# Reshaping a minibinder against a sigma-70 factor

A tryptophan stands out on a helical surface of the target, a DNA-directed RNA polymerase sigma-70 factor from Bacteroidota. It shares the site with other hydrophobic side chains and several charged ones. A 63-residue minibinder meets this surface with two helices.

Target sequence: MNQETFKTSVFVHKDKLFRFARRILVSDDEAYDVVQEILMKLWEKRNSLAEVSNIEAYAMRMVNNECVNRLRKFDVRENYKNVVQTDWCIQHEQQEIKPLILNLIDQLPDKQRKVMHLKDVEELEIKEIAGILEMEENTIRVNLMRARQKVREQLEVFFEHEERAINYK

Starting binder: NEEVIKELEFLKEFGPLMTELYEEMIAKEEDKESEAYDSAKQQLELFLRFVKKKREEILAKLQ

This is the structural model for those sequences.
Amino acid sequence: MNQETFKTSVFVHKDKLFRFARRILVSDDEAYDVVQEILMKLWEKRNSLAEVSNIEAYAMRMVNNECVNRLRKFDVRENYKNVVQTDWCIQHEQQEIKPLILNLIDQLPDKQRKVMHLKDVEELEIKEIAGILEMEENTIRVNLMRARQKVREQLEVFFEHEERAINYK
Amino acid sequence: NEEVIKELEFLKEFGPLMTELYEEMIAKEEDKESEAYDSAKQQLELFLRFVKKKREEILAKLQ
């Protein structure tokens, strides 16, 4: 595989890889470093990538594994791995729906956050997500249903708050 | 030692390859005041820092 093929088959996915890493990690710098590490490893093994049927899904799995490895380091555990769904933070100054939904996804428990991001933001198929997260498809469907319900409920809270603000004036 | 030399040679290949890709990305942004242009430039800067850190890690293995 030469540079041009690497650009069109691997490098083209860098923004999707970053968005996924950022969904798992707190730091933009750390998420960026993960993406660069994965791109470097893919270039190193570039001649064996012909055996890979879906390079995007393969790279996403590498990102997930690297992020999990980094989260096992003790000093960052509380910020990434153990985000517990105890309190929702709704920023009422948000006027665009997409940033609001992404913020709600960020507040989901780990498995639900990953599954909803990969399915609803990056539009991967359940089969591909199963390979990326090493989860059974039925488990993915359950986590997706739960994630979508939680996000929907919080969107309803947001819209009720906006309705009261408009009417109370 | 052999492994360190191999890693440095690989990084010497990988660094310019990615730099060229990031520079192509920057060149495609016609509006130099856009967020897309600023983001592309920042990505190149962050990549260059990544390469510098990786090189330092490899060289530390010589001690």

All structures and binding outcomes here are computed, not measured. Each variant is built from and compared with the best design so far, called the reference. Swaps are always in the binder, and target residues are labelled as such.

## 1. F14A/L21A

Introducing F14A/L21A greatly decreases predicted affinity. In helix 1, F14 lies against target L39, M40 and W43, whereas alanine only grazes the last two. A21 still reaches target K7 and F11. Lost hydrophobic bulk probably explains the drop, though either swap could contribute.

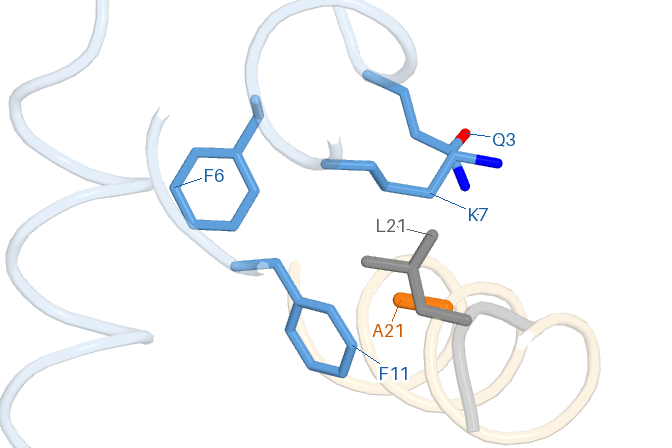
L21A is shown with the old side chain gray, the new one orange and target Q3, F6, K7 and F11 blue. Only one of the repeated predictions is pictured each time, with dashes for its possible hydrogen bonds; the description keeps to bonds found in a majority of the models.

## 2. E20F/Q43D

E20F/Q43D likely makes a better binder than the reference. In helix 2, D43 turns a hydrogen bond with target K14 into a salt bridge, despite nearing the like charge of target D15. F20 gives up a hydrogen bond to target Q3. The charge pair is a plausible source of the gain, and both swaps carry forward.

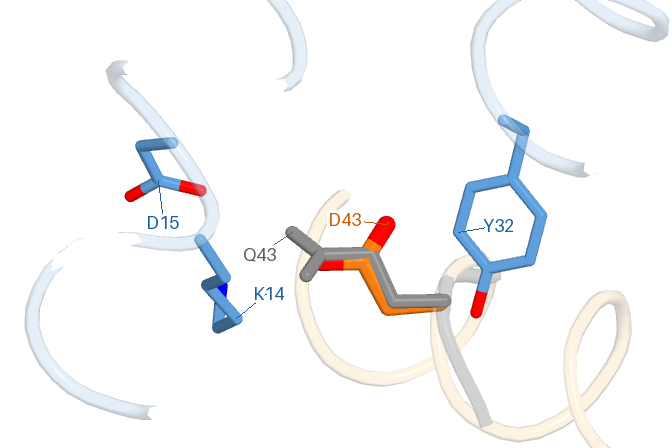
Q43D is shown with target K14, D15 and Y32.

## 3. F20D/Y22W

In silico, F20D/Y22W should lower affinity. Tryptophan still rests on target F11 and K14 but loses tyrosine's hydrogen bonds to target Y32 and Q36, suggesting that the hydroxyl is useful. The binder's D43 also loses its salt bridge. Position 20 only brushes target Q3 either way.

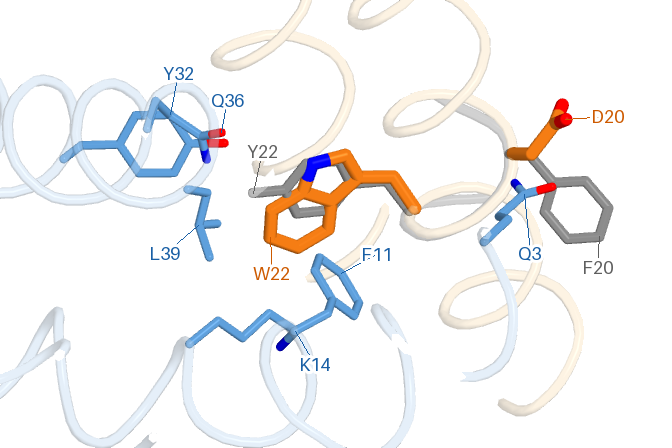
Y22W and F20D are shown with target Q3, F11, K14, Y32 and Q36.

## 4. F10K/F50W

For binding, F10K/F50W is predicted to be beneficial. K10 leaves target M40 and W43 but forms a salt bridge with target E44. W50 lies along target Y32, Q36 and E37 and hydrogen-bonds to target D33. Each swap adds a polar interaction unavailable to a phenyl ring, so either may help. Both enter the reference.

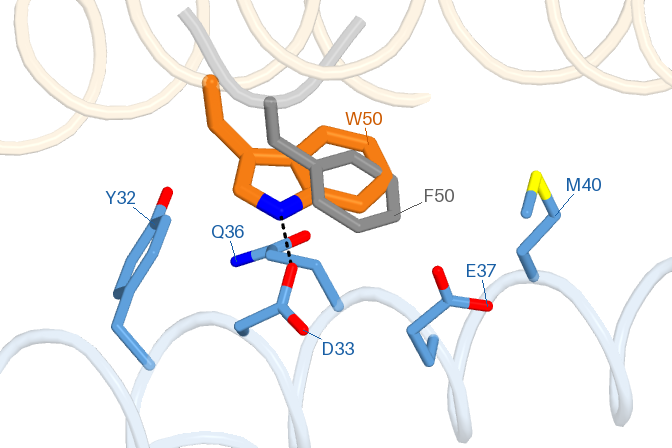
F50W is shown with target Y32, D33, Q36, E37 and M40.

## 5. E13I/F47N

The sequence containing E13I/F47N is expected to bind far more loosely. Isoleucine still touches target W43 but loses the hydrogen bond to it and the salt bridge to target R46. N47 replaces aromatic packing against target Q36 with a hydrogen bond, apparently too little compensation.

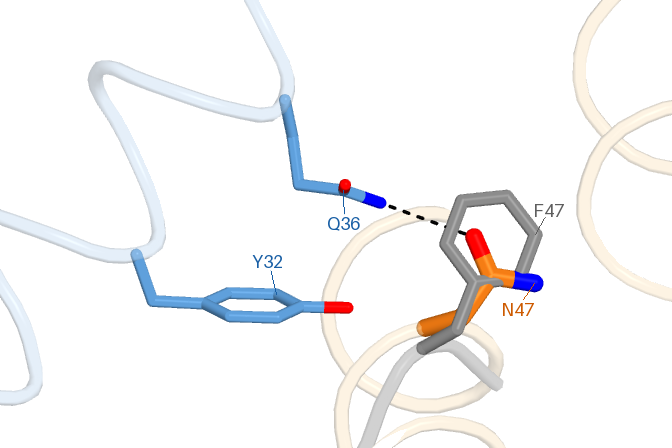
F47N is shown beside target Y32 and Q36.

## 6. Y22R/L46Y

Predicted binding after Y22R/L46Y is sharply reduced. In the reference, Y22 contacts target F11, K14 and Q36, while L46 leans on target Y32. The variant cannot be placed reliably, so its contacts offer no explanation.

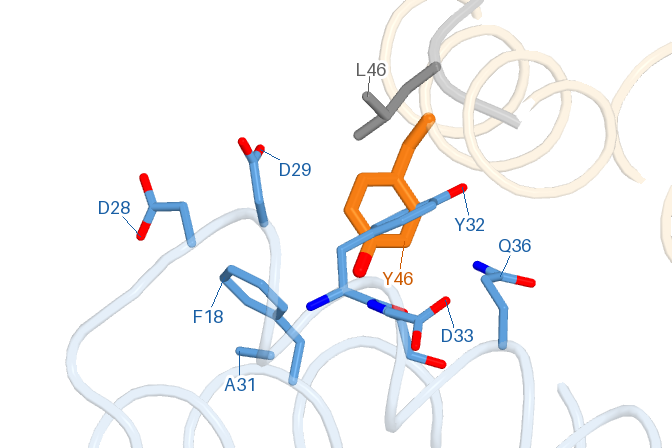
L46Y is overlaid on the reference pose, near target D29, Y32, D33 and Q36.

## 7. E13L/L21F/E24D

Introducing E13L/L21F/E24D decreases computed affinity. L13 loses hold of target W43 and R46. F21 retains leucine's partners and adds target Q3, while D24 preserves the salt bridge to target K7. Position 13 is the likeliest cause, although it is not tested alone.

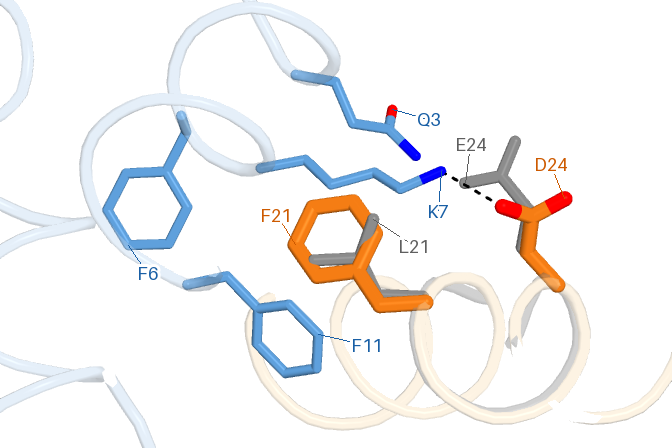
L21F and E24D are shown with target Q3, F6, K7 and F11.

## 8. F14I/W50H

F14I/W50H likely makes a much poorer binder. The branched I14 touches target M40 and W43 but misses target L39. H50 loses target Y32 and hydrogen-bonds to target E37 instead of D33. The whole binder shifts, suggesting that one or both larger rings help seat it.

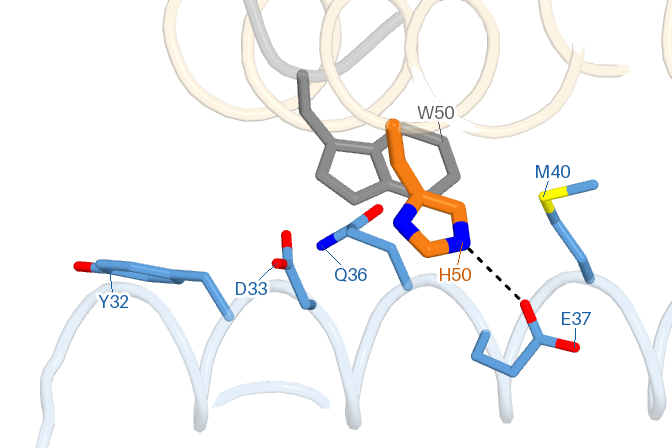
W50H is shown with target Y32, D33, Q36, E37 and M40.

## 9. E13Q/L46V

In silico, E13Q/L46V should lower affinity substantially. Glutamine lacks the charge that pairs with target R46, and valine shortens the side chain facing target Y32. Either might matter, but the modelled complex is too uncertain to tell.

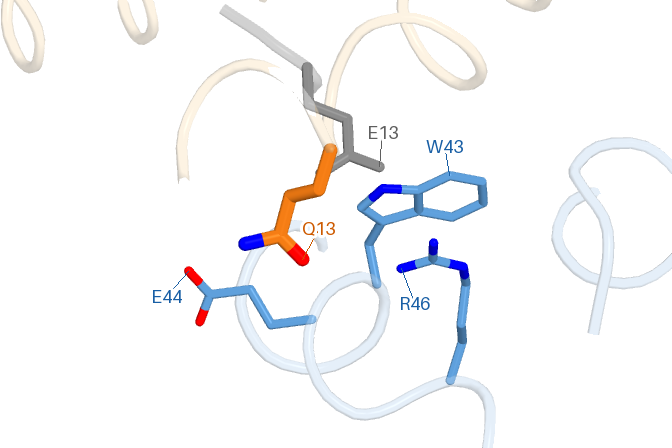
E13Q is shown with target W43, E44 and R46.

## 10. L46A/W50F

For binding, L46A/W50F is predicted to be harmful. A46 still touches target Y32, but F50 loses that contact and the hydrogen bond to target D33. The binder's K53 now pairs with that aspartate, seemingly without making up for the smaller side chains.

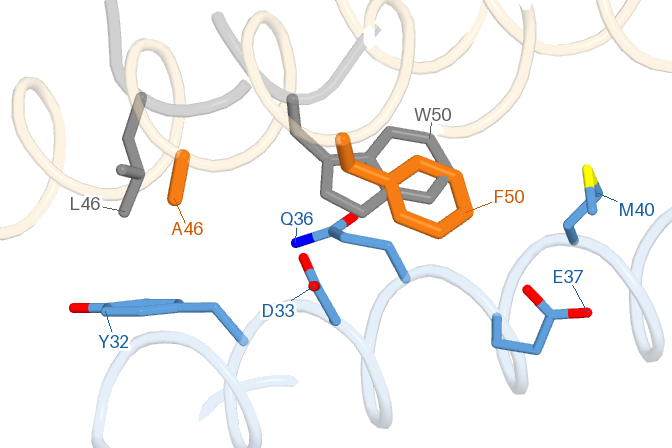
W50F and L46A are shown with target Y32, D33, Q36 and E37.

## 11. K10A/F47V

The sequence containing K10A/F47V is expected to bind much more weakly. Alanine forfeits the salt bridge with target E44. The binder shifts, and position 47 moves from target Y32 and Q36 to target F11 and M40. Both original side chains may help hold the helices in register.

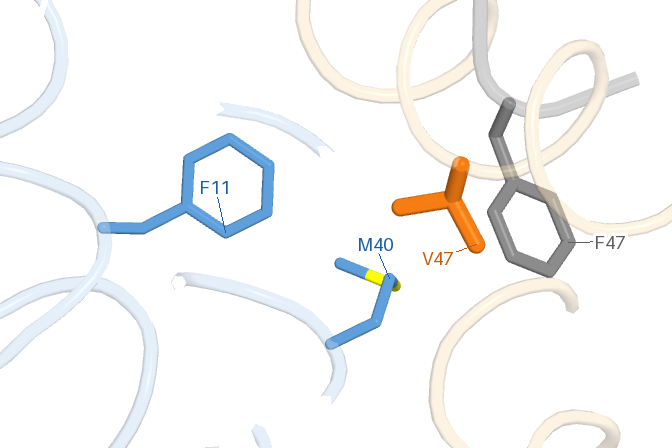
F47V is shown near target F11 and M40, with the old binder overlaid on the new pose.

## 12. M18Y/Y22V/M25Y

Modelled binding after M18Y/Y22V/M25Y is greatly reduced. All three original residues gather around target F11. Replacing flexible methionines with rings while shrinking Y22 may spoil that fit, but no dependable structure emerges to show it.

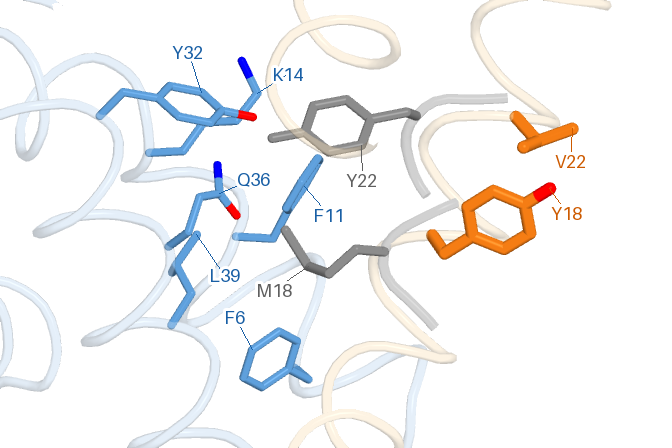
Y22V and M18Y are overlaid on the reference pose, near target F6, F11, K14 and Q36.

## 13. E13R/F14L

Introducing E13R/F14L sharply decreases predicted affinity. Arginine reverses the charge facing target R46, and leucine removes the ring against target L39 and M40. Repulsion and poorer packing are reasonable guesses, since the variant's placement is unresolved.

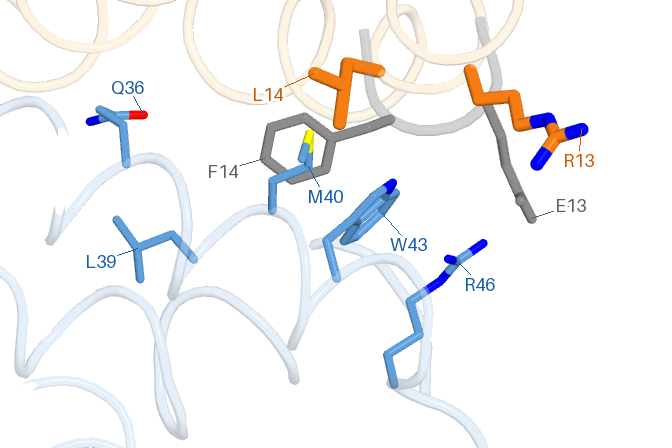
F14L and E13R are shown with target L39, M40, W43 and R46.

## 14. L17K/M25F

L17K/M25F likely makes a poorer binder. K17 loses target F6 but gains a backbone hydrogen bond to target Q3, while F25 keeps methionine's partners, target F11 and K14. The contacts leave the cause unclear, though a charge in hydrophobic surroundings or a stiffer side chain could be costly.

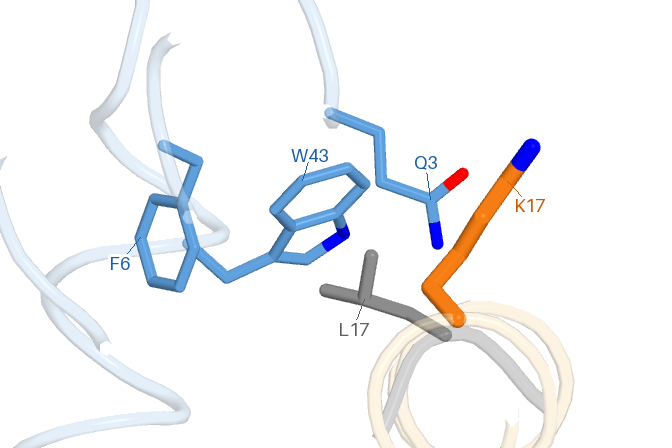
L17K is shown with target Q3, F6 and W43.

## 15. M25V/F47Y

In silico, M25V/F47Y should lower affinity greatly. The shorter V25 reaches target F11 but no longer target K14. Y47 stays against target Q36 but loses the backbone hydrogen bond to target Y32, which also loses contact with the binder's W50. The added hydroxyl may disturb this packing.

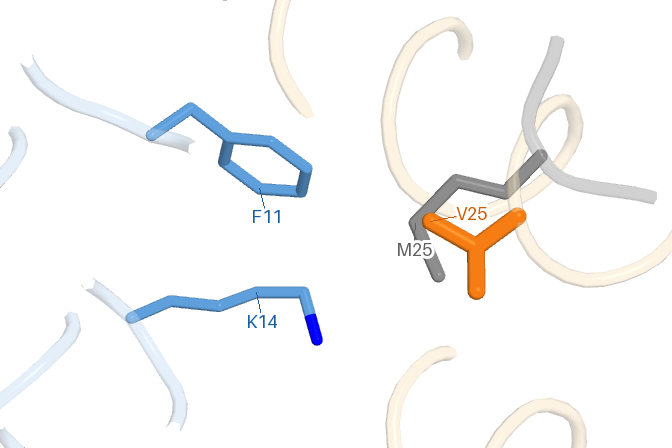
M25V is shown beside target F11 and K14.

## 16. F20D/W50F

For binding, F20D/W50F is computed to be harmful. D20 only skims target Q3, and F50 again gives up target Y32 and the hydrogen bond to target D33. The parallel with variant 10 suggests that tryptophan suits position 50, although F20D also appears in the unfavorable variant 3.

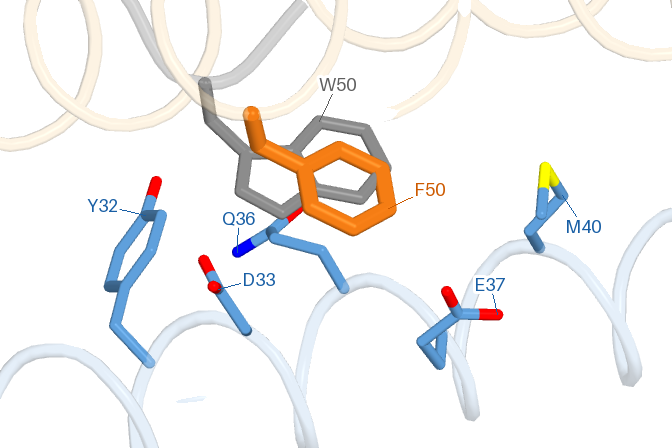
W50F is shown with target Y32, D33, Q36, E37 and M40.

## 17. M18F/W50Y

The sequence containing M18F/W50Y is predicted to bind far more loosely. F18 adds target F6, L39 and M40, but the binder's F14 loses target L39 and its E13 loses the bridge to target R46. Y50 lacks the hydrogen bond to target D33. The new ring at 18 may be gaining contacts at its neighbors' expense.

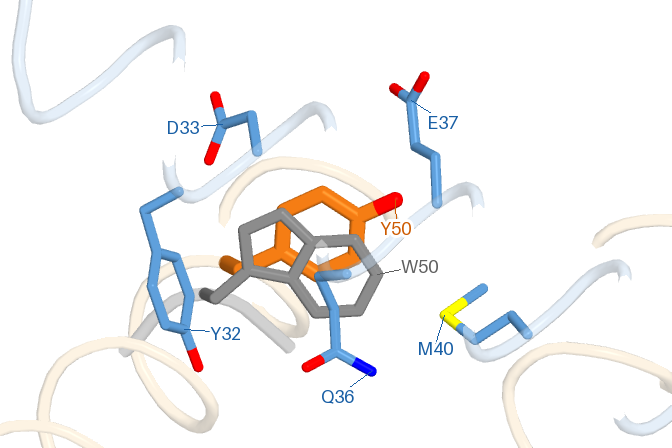
W50Y is shown with target Y32, D33, Q36, E37 and M40.

## 18. F14S/F47H

Expected binding after F14S/F47H is steeply reduced. Polar side chains replace the phenyl rings that meet target L39 and M40 from helix 1 and target Q36 from helix 2. Weaker packing is plausible, but the model settles on no trustworthy arrangement.

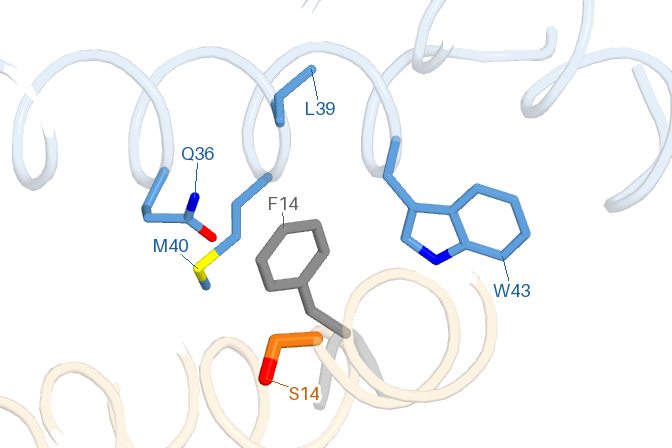
F14S is shown with target Q36, L39, M40 and W43.

## 19. E13D/L17A/S39K

Introducing E13D/L17A/S39K increases predicted affinity. D13 keeps the hydrogen bond to target W43 without the bridge to target R46, so that bridge appears dispensable here. A17 stays against target W43 and gains a backbone hydrogen bond to target Q3, while the binder's M18 extends to target F6 and W43. Variant 14 shows the same rearrangement, so it does not ensure a gain.

Where S39 had no stable partner, K39 forms a salt bridge with target D15, despite the nearby positive charge of target K14. No swap can be credited alone, and all three are kept.

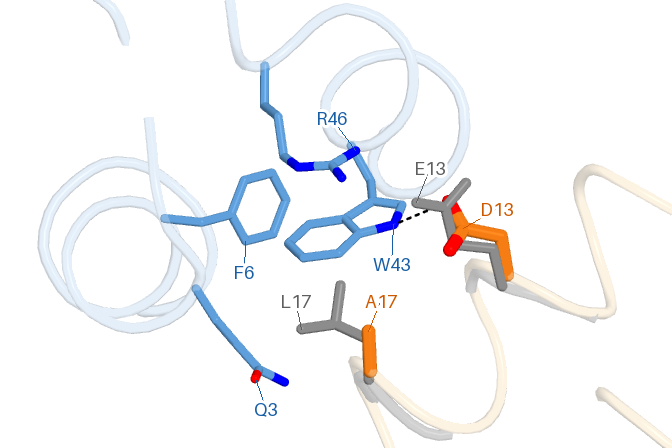
L17A and E13D are shown with target Q3, F6, W43 and R46.

## What the target asks of a binder

The best design is variant 19, which carries F10K/E13D/L17A/E20F/S39K/Q43D/F50W. Its interface is modelled with confidence, and it is predicted to bind far better than the starting design.

Final binder: NEEVIKELEKLKDFGPAMTFLYEEMIAKEEDKESEAYDKAKQDLELFLRWVKKKREEILAKLQ

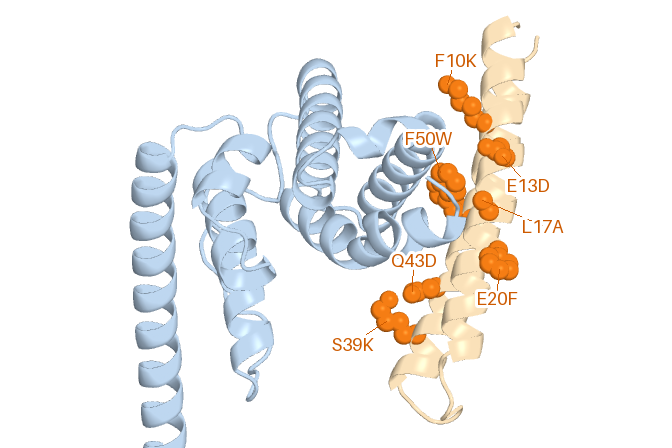
The final complex shows the target in pale blue and the binder in pale orange, with side chains changed from the start as orange spheres.

The predictions favor a hydrophobic center, though the combined swaps make each position's role an inference. On helix 1, F14 covers target L39, M40 and W43, while M18, L21, Y22 and M25 surround target F11. A small residue suffices at 17. On helix 2, L46 and F47 meet target Y32 and Q36, and W50 combines a broad ring with a hydrogen bond to target D33.

Around this center, they favor complementary polar groups: lysines at 10 and 39 for target E44 and D15, aspartate at 43 for target K14, and an acidic residue at 13 that hydrogen-bonds to target W43. The binder's E24 and K54 retain bridges to target K7 and E37.

They disfavor variants that replace F14, Y22, F47 or W50, remove the acid at 13, or put rings in place of M18 or M25, even when the new side chain touches more of the target.